# Shaping a minibinder against a Clostridiaceae transglycosylase

Let us begin with a methionine. It sat at the very start of our target, a transglycosylase from Clostridiaceae, on a strand whose edge was available for pairing, and side chains of an 80-residue minibinder gathered around it. All structures and binding effects here came from model predictions, so experiments might tell a different story.

The target, possibly one domain of the protein: MKVICDNCKREFEMSQDKLKEKYLGAMYTEVCYECPYCNQKHLVCVMNTKCRKLKRRIKIKSLRKFKNTNDMDKVLADKDIDNIQKEFKKEMNRINGK

The starting binder: NKKEEANELLRYLKLFISSKSEEERKELRKIISEMLENKKFASYIFILSESAIKYAKENGILSSEDAKFLFDVIITGGVN

Backbone model:
């Protein structure tokens, strides 16, 4: 996708694989991207170890759900995944001041 | 039906990506955030993310703020 940097107003090509995870210390990382022209950092979010583990659990369970052919097992997986997502959202909101 | 609700969210994400009005984009961010808070899409985020990124590659010219919102939705499921 094309992004117009709010700092320097130049247009650059951006993709998800250009997002950077930077270690902040004390088990925190930030997810950001940088303008290639002015080097302005654009912060997306901050995660701690708990958040990263919860997100990984959601991804793994979602992939297992979509490989499953049993409709009842998919319904039970959806309930489990949604509960994990609630915990993830709560912790992310706490860290990111929301 | 979670699939239908996920498709509705994707439709709003595509409107957000293709919008040329800052006022419209602000309103769409509110609508998308409310959908993510009030509806349970967690298992569909991976599928939604692939579709939204493909659409953004073909149709999106976004400010840094709007790109941040899109990536936040993709990475976190739109935490509020």

A short binder strand paired with the backbone of target Lys2 and Ile4. The binder's third helix lay against target Lys65, Phe66 and Ile81, its fourth helix covered the target's strands, and its tail reached target Lys89 and Met92. A script chose the changes, making each variant from the best design so far, which also served as the comparison.

## Alanine 56 to phenylalanine, phenylalanine 71 to tryptophan

Binder Ala56, in the third helix, touched target Met1. Binder Phe71, in the fourth, nestled among target residues including Met1, Met14, Leu19 and Val44. Computed binding went down sharply, and the starting design stayed. The model could not place this variant with confidence, so crowding near Met1 was only a plausible guess.

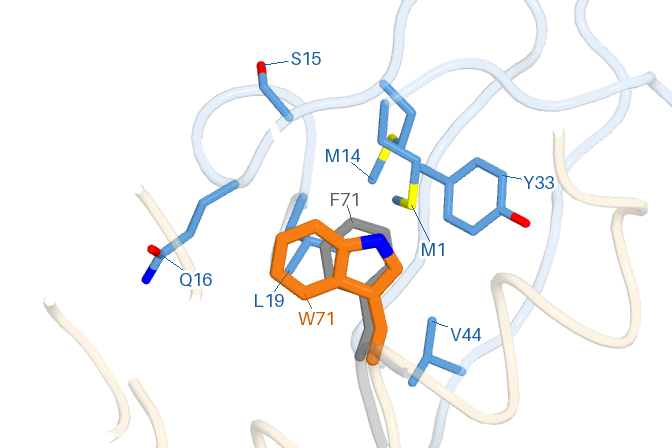
Phenylalanine 71 to tryptophan, with the old side chain gray, the new one orange, and target residues including Met1, Met14, Leu19 and Val44 blue. Only one of the repeated predictions is pictured each time, with dashes for its possible hydrogen bonds; the discussion ignores those that don't recur across predictions.

## Phenylalanine 41 to leucine, isoleucine 53 to leucine

Binder Phe41, in a loop, had no lasting target contact, while Ile53, in the third helix, grazed target Met1 and Gln16. Predicted affinity was higher, and both changes were carried forward. Leu53 settled against target Gln16, and Leu41 brushed target Asp82. Leucine generally suits a helix better than isoleucine, which may have helped, but neither change was tested alone.

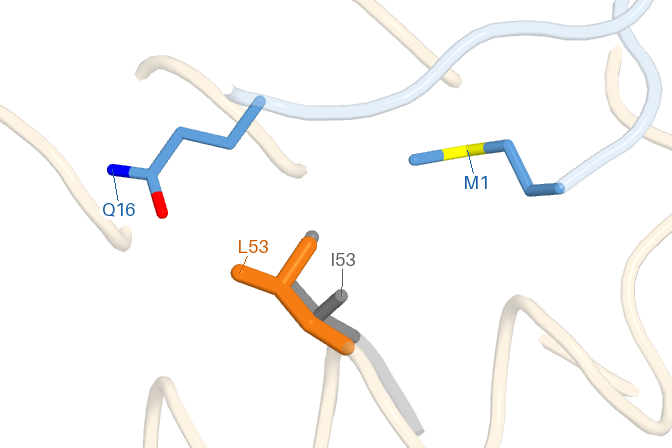
Isoleucine 53 to leucine, beside target Met1 and Gln16.

## Phenylalanine 46 to tyrosine, isoleucine 75 to glutamate

Binder Phe46, in the third helix, rested on target Lys59 and Leu63, and Ile75, in the fourth, on target Lys55. Computed binding was about level, and neither change was kept. Tyr46 lay against target Ile58 and Lys59, while Glu75 formed a salt bridge with Lys55 and a hydrogen bond to Gln16. The cost of drawing a charge out of water may have offset those gains.

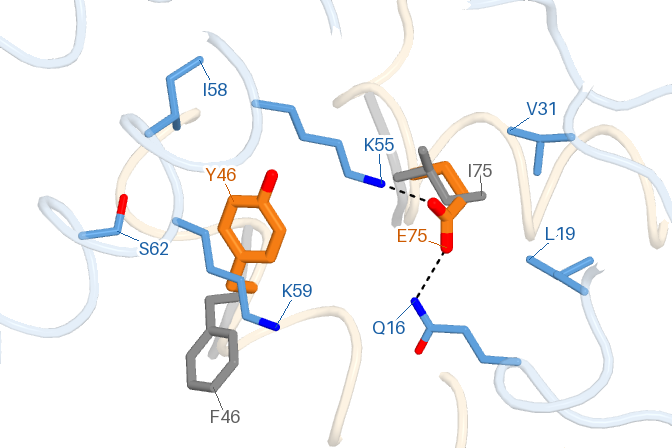
Isoleucine 75 to glutamate and phenylalanine 46 to tyrosine, with target Gln16, Lys55, Ile58 and Lys59.

## Glycine 60 to alanine, glycine 78 to tryptophan

Gly60, in the binder's strand, paired with the backbone of target Lys2, and Gly78, in the tail, made no consistent contact. The variant was computed to be favorable and became the best design so far. Ala60 kept the pairing and touched target Met1. Trp78 spread over target Lys89, Met92 and Asn96 and hydrogen-bonded to Asn93. A broad ring with a hydrogen-bond donor seemed well suited to this partly greasy, partly polar helix surface, though alanine may have contributed too.

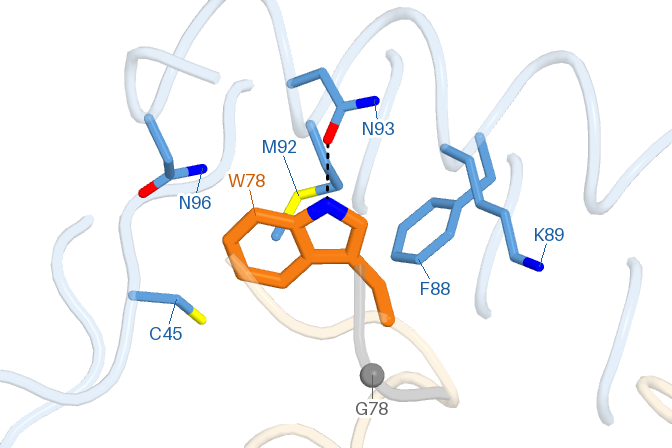
Glycine 78 to tryptophan, with target Lys89, Met92, Asn93 and Asn96.

## Lysine 40 to serine, alanine 42 to histidine

Binder Lys40, in a loop, leaned on target Asp82, and Ala42, early in the third helix, on target Gln85. By the model, this variant was less likely to bind, and it was dropped. Ser40 hydrogen-bonded to Asp82 and His42 still met Gln85, but salt bridges to target Asp82 and Lys98 disappeared elsewhere. Perhaps the bulkier histidine nudged the binder out of position.

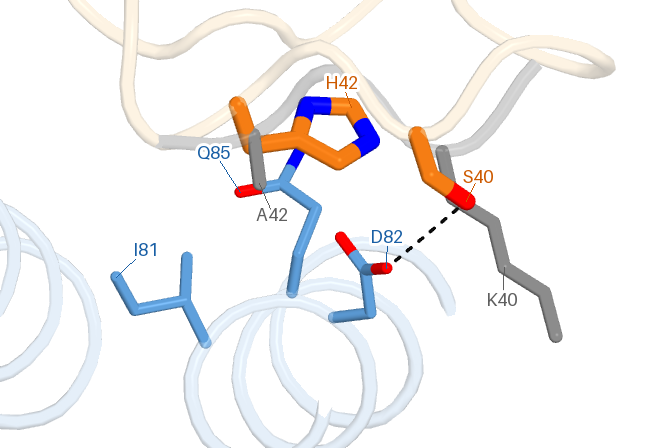
Alanine 42 to histidine and lysine 40 to serine, near target Ile81, Asp82 and Gln85.

## Lysine 2 to histidine, asparagine 80 to glycine

The binder's own Lys2, in its first helix, touched target Asp78 and formed a salt bridge with Asp82. Its terminal Asn80 hydrogen-bonded to the backbone of target Asn96. Predicted affinity hardly moved, and the changes were left behind. His2 only skimmed target Asp78, Gly80 only skimmed target Lys98, and binder Glu37 lost its salt bridge to Lys98. These peripheral links apparently counted for little.

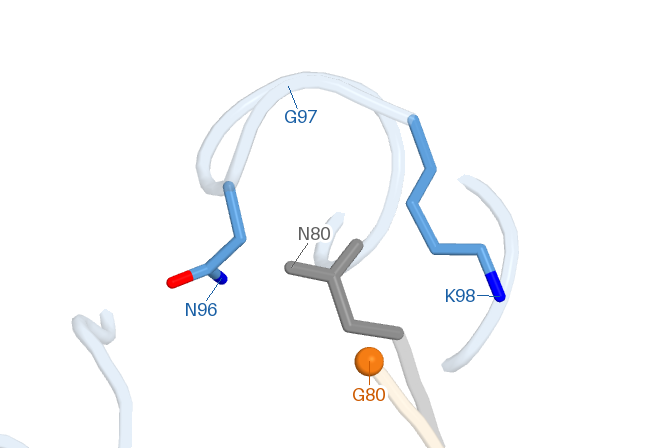
Asparagine 80 to glycine, beside target Asn96, Gly97 and Lys98.

## Serine 43 to alanine, alanine 56 to aspartate

In the binder's third helix, Ser43 hydrogen-bonded to target Lys65 and Asp78, and Ala56 sat on target Met1. The pair was computed to be strongly unfavorable and was discarded. Ala43 retained only its contact with target Ile81, Asp56 left Met1, and binder Ala60 lost its strand pairing. Either removing the hydroxyl or putting a charge beside methionine could have done the harm.

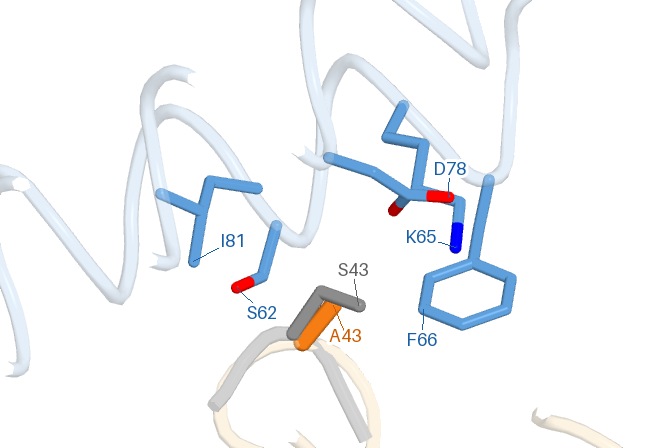
Serine 43 to alanine, with target Lys65, Asp78 and Ile81.

## Serine 43 to asparagine, leucine 62 to methionine

Binder Ser43 linked target Lys65 and Asp78, while Leu62, in the strand, paired with the backbone of target Lys2 and Ile4. Computed binding went down, so neither change survived. Asn43 held Asp78 but lost Lys65. Met62 kept its pairing and reached target Met1, although binder Ser64 lost hydrogen bonds to the target backbone. Both replacements of Ser43 had now given up Lys65, suggesting that a small hydroxyl fitted this gap particularly well.

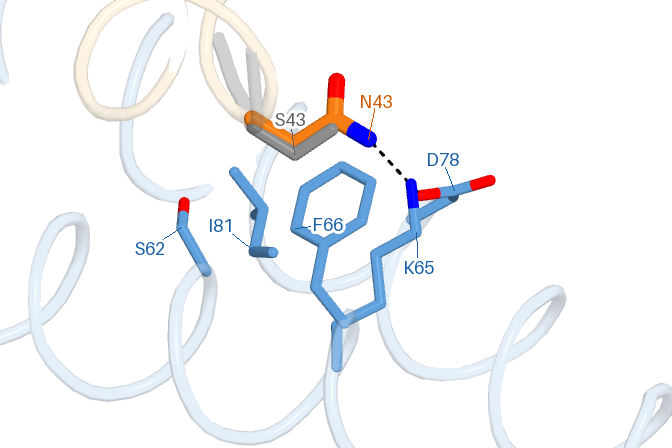
Serine 43 to asparagine, with target Lys65, Asp78 and Ile81.

## Glutamate 37 to tyrosine, tyrosine 44 to lysine

Binder Glu37, in the second helix, had a salt bridge to target Lys98, and Tyr44, in the third, lay on target Phe66. Predicted affinity was much lower, and the variant was set aside. Tyr37 found no regular partner, and Lys44 traded aromatic packing for a positive charge near target Lys65. Because the Glu37 bridge had been lost harmlessly before, position 44 was the likelier cause.

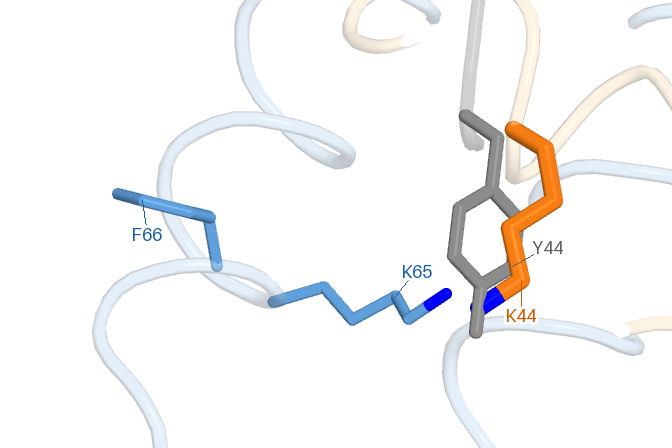
Tyrosine 44 to lysine, beside target Lys65 and Phe66.

## Alanine 56 to valine, serine 63 to alanine

Binder Ala56 touched target Met1, and Ser63, in the loop after the strand, lightly met target Val3 and Ile4. The model made this variant far less likely to bind, and it was rejected. No reliable bound arrangement emerged to explain why. Still, phenylalanine, aspartate and valine at position 56 had all accompanied large losses, hinting at little room there, although each came with another change.

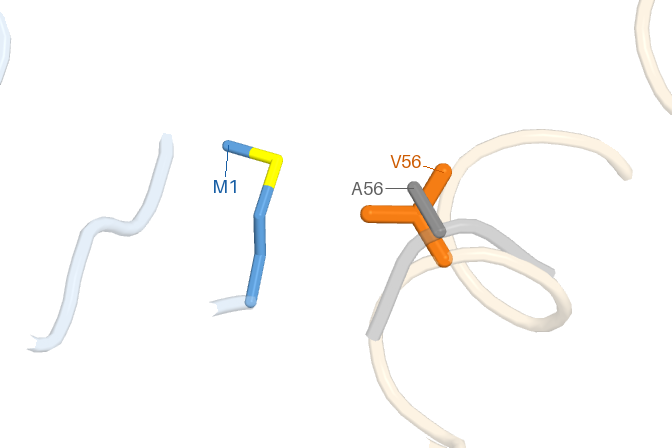
Alanine 56 to valine, next to target Met1.

## Leucine 62 to phenylalanine, isoleucine 75 to asparagine

Binder Leu62 paired with the target's strand, and Ile75 rested against target Leu19 and Lys55. Computed binding went up, making this the best design so far. Phe62 preserved the pairing and laid its ring on target Met1, while Asn75 hydrogen-bonded to target Gln16. Binder Trp78 also reached target Cys45 and Phe88. Aromatic rings often sit well against methionine, and an amide can partner glutamine without burying a charge, so either change could have helped.

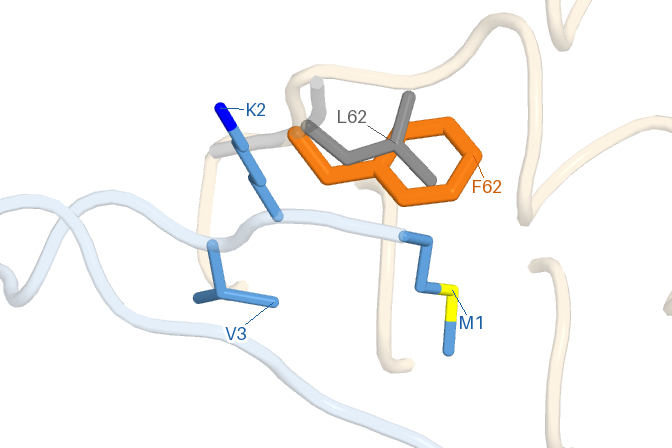
Leucine 62 to phenylalanine, with target Met1, Lys2 and Val3.

## Lysine 40 to aspartate, threonine 76 to phenylalanine

Binder Lys40 touched target Asp82. Thr76, ending the binder's fourth helix, touched target Phe88 and bonded through its backbone to Gln85. The variant was computed to be roughly neutral and was not adopted. Asp40 put a negative charge near Asp82, while Phe76 reached target Cys45, Met47, Lys55 and Phe88. A penalty might have cancelled a gain, or neither change might have mattered much.

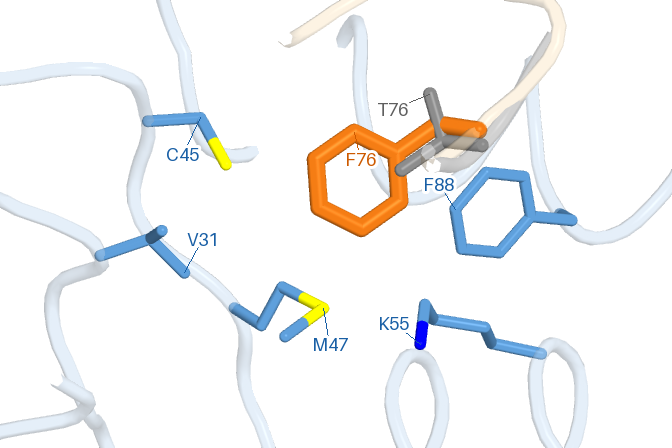
Threonine 76 to phenylalanine, among target Cys45, Met47, Lys55 and Phe88.

## Asparagine 7 to lysine, threonine 76 to phenylalanine

Here the same replacement of binder Thr76, beside target Phe88, came with a change at Asn7, a first-helix residue with no stable target contact. Predicted affinity stayed about the same, and nothing was carried forward. Lys7 remained off the interface, and Phe76 packed as before, which argued against a hidden gain. In both variants binder Trp78 lost target Phe88, so the rings may have competed for one surface.

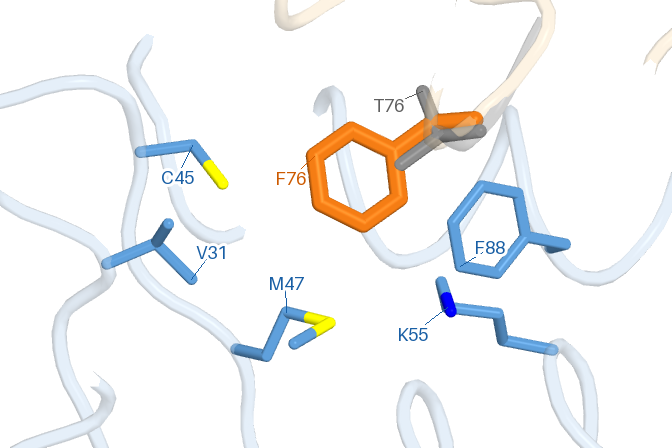
Threonine 76 to phenylalanine, with target Val31, Cys45, Met47 and Phe88.

## Lysine 40 to aspartate, lysine 68 to arginine

Binder Lys40 lay against target Asp82, while Lys68, in the fourth helix, touched target Val44 and hydrogen-bonded to its backbone. Computed binding was essentially unchanged, and both lysines stayed. Arg68 reproduced the lysine's contacts, and Asp40 again sat near a like charge at no evident cost, perhaps because water screened the repulsion.

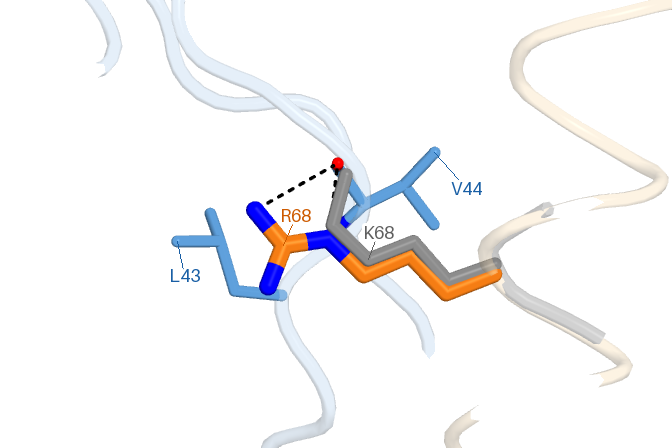
Lysine 68 to arginine, beside target Leu43 and Val44.

## Phenylalanine 46 to leucine, asparagine 75 to aspartate

Binder Phe46 by now covered target Ser62, Leu63 and Phe66, and Asn75 bonded to target Gln16. These changes were computed to be unfavorable and were not retained. Leu46 touched target Lys59 and Leu63 but missed Phe66, while Asp75 exchanged Gln16 for a salt bridge with target Lys55. The new charge pair apparently could not repay the lost ring packing, the lost hydrogen bond, or both.

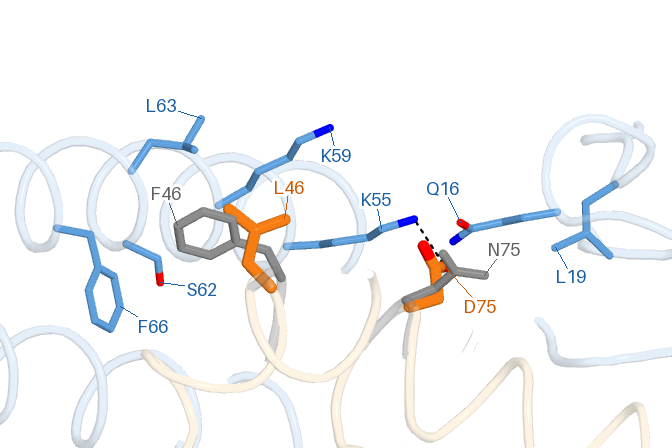
Phenylalanine 46 to leucine and asparagine 75 to aspartate, with target Gln16, Lys55, Leu63 and Phe66.

## Phenylalanine 71 to methionine, tryptophan 78 to serine

Binder Phe71 sat among target Met1, Met14, Leu19 and Val44. Binder Trp78 covered target Cys45 and the helix face from Phe88 to Asn96. Computed binding fell steeply, and both rings were kept. Met71 met the same neighbors, but Ser78 held only target Lys89. That pointed toward the missing tryptophan, although methionine may also have filled its pocket less well.

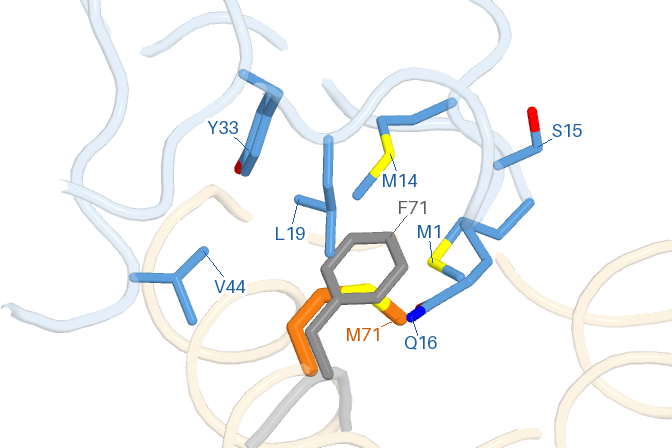
Phenylalanine 71 to methionine, among target Met1, Met14, Leu19 and Val44.

## Serine 33 to alanine, threonine 76 to phenylalanine

Binder Ser33, in the second helix, had no persistent target partner, and Thr76 met target Gln85 and Phe88. By the model, the variant was about as likely to bind, and it went no further. Ala33 stayed out of contact, and Phe76 again reached target Cys45 and Met47 as binder Trp78 let go of Phe88. Added packing seemed once more to come at a neighbor's expense.

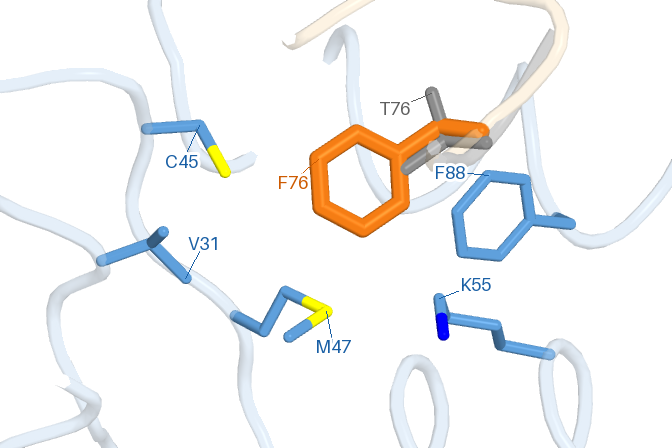
Threonine 76 to phenylalanine, near target Cys45, Met47, Lys55 and Phe88.

## Leucine 41 to phenylalanine, tryptophan 78 to phenylalanine

Binder Leu41 grazed target Asp82, while Trp78 combined broad packing with a hydrogen bond to target Asn93. Predicted affinity was far lower, and the variant was dropped. Phe41 still only grazed Asp82. Phe78 touched target Gln85, Phe88, Lys89 and Met92 but lost Cys45, Asn93 and Asn96. Tryptophan's reach and ring nitrogen probably mattered, though this variant also undid a change from an earlier favorable pair.

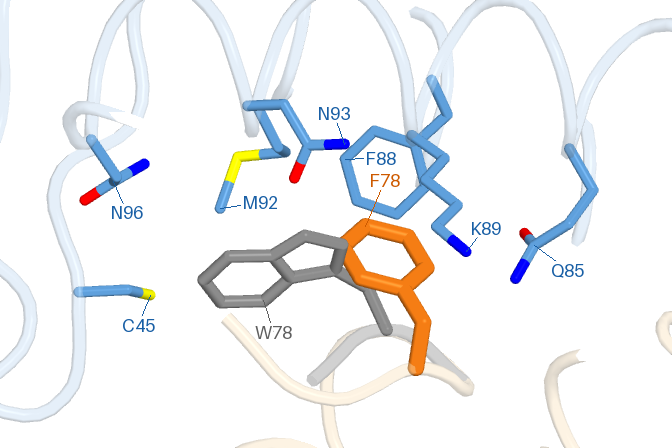
Tryptophan 78 to phenylalanine, with target Phe88, Lys89, Met92, Asn93 and Asn96.

## Leucine 36 to tyrosine, phenylalanine 62 to threonine

The backbone of binder Leu36, in the second helix, bonded to target Lys89, and binder Phe62 lay on target Met1. The result was computed to be highly unfavorable, and neither change was kept. Tyr36 lost that bond and pressed on target Gln85, which lost its link to binder Thr76. Thr62 kept both the strand pairing and Met1, so the contacts showed no clear fault there. Disturbance around Gln85 or thinner coverage of the methionine could have been responsible.

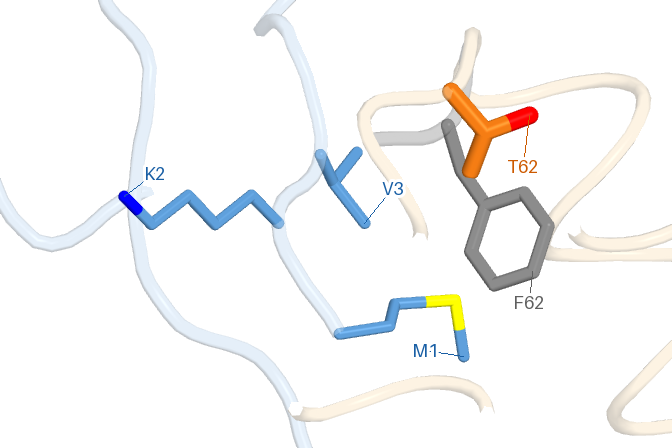
Phenylalanine 62 to threonine, beside target Met1, Lys2 and Val3.

## The changes carried forward

The best design overall carried phenylalanine 41 to leucine, isoleucine 53 to leucine, glycine 60 to alanine, leucine 62 to phenylalanine, isoleucine 75 to asparagine and glycine 78 to tryptophan. Its predicted affinity was much higher than the starting binder's, and its interface was modelled with confidence.

The final binder: NKKEEANELLRYLKLFISSKSEEERKELRKIISEMLENKKLASYIFILSESALKYAKENAIFSSEDAKFLFDVINTGWVN

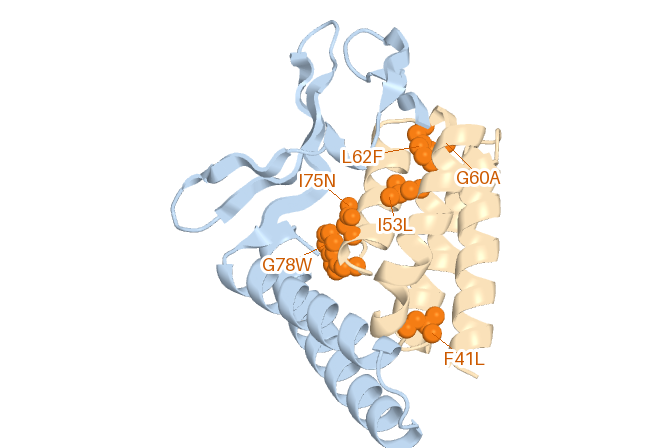
The whole final complex, with the target pale blue, the binder pale orange, and side chains that differ from the start as orange spheres.

So what did this target want? Since the changes came in pairs, the answer for any one position remained an inference. Around target Met1, the predictions favored a paired binder strand with phenylalanine at 62, a small alanine at 56, and phenylalanine at 71 in the adjoining hydrophobic pocket. Along the target's helices, they favored binder tryptophan at 78 for both packing and hydrogen bonding, aromatic rings at 44 and 46 against target Phe66, and serine at 43 between target Lys65 and Asp78. A neutral amide at binder position 75 suited target Gln16.

The predictions argued against enlarging binder Ala56, shrinking Trp78, replacing Ser43, or putting a positive charge at 44. They also gave no net reward to variants that added a salt bridge to target Lys55 or a ring at binder position 76. What they favored was packing that covered more of the target without displacing a well-placed neighbor.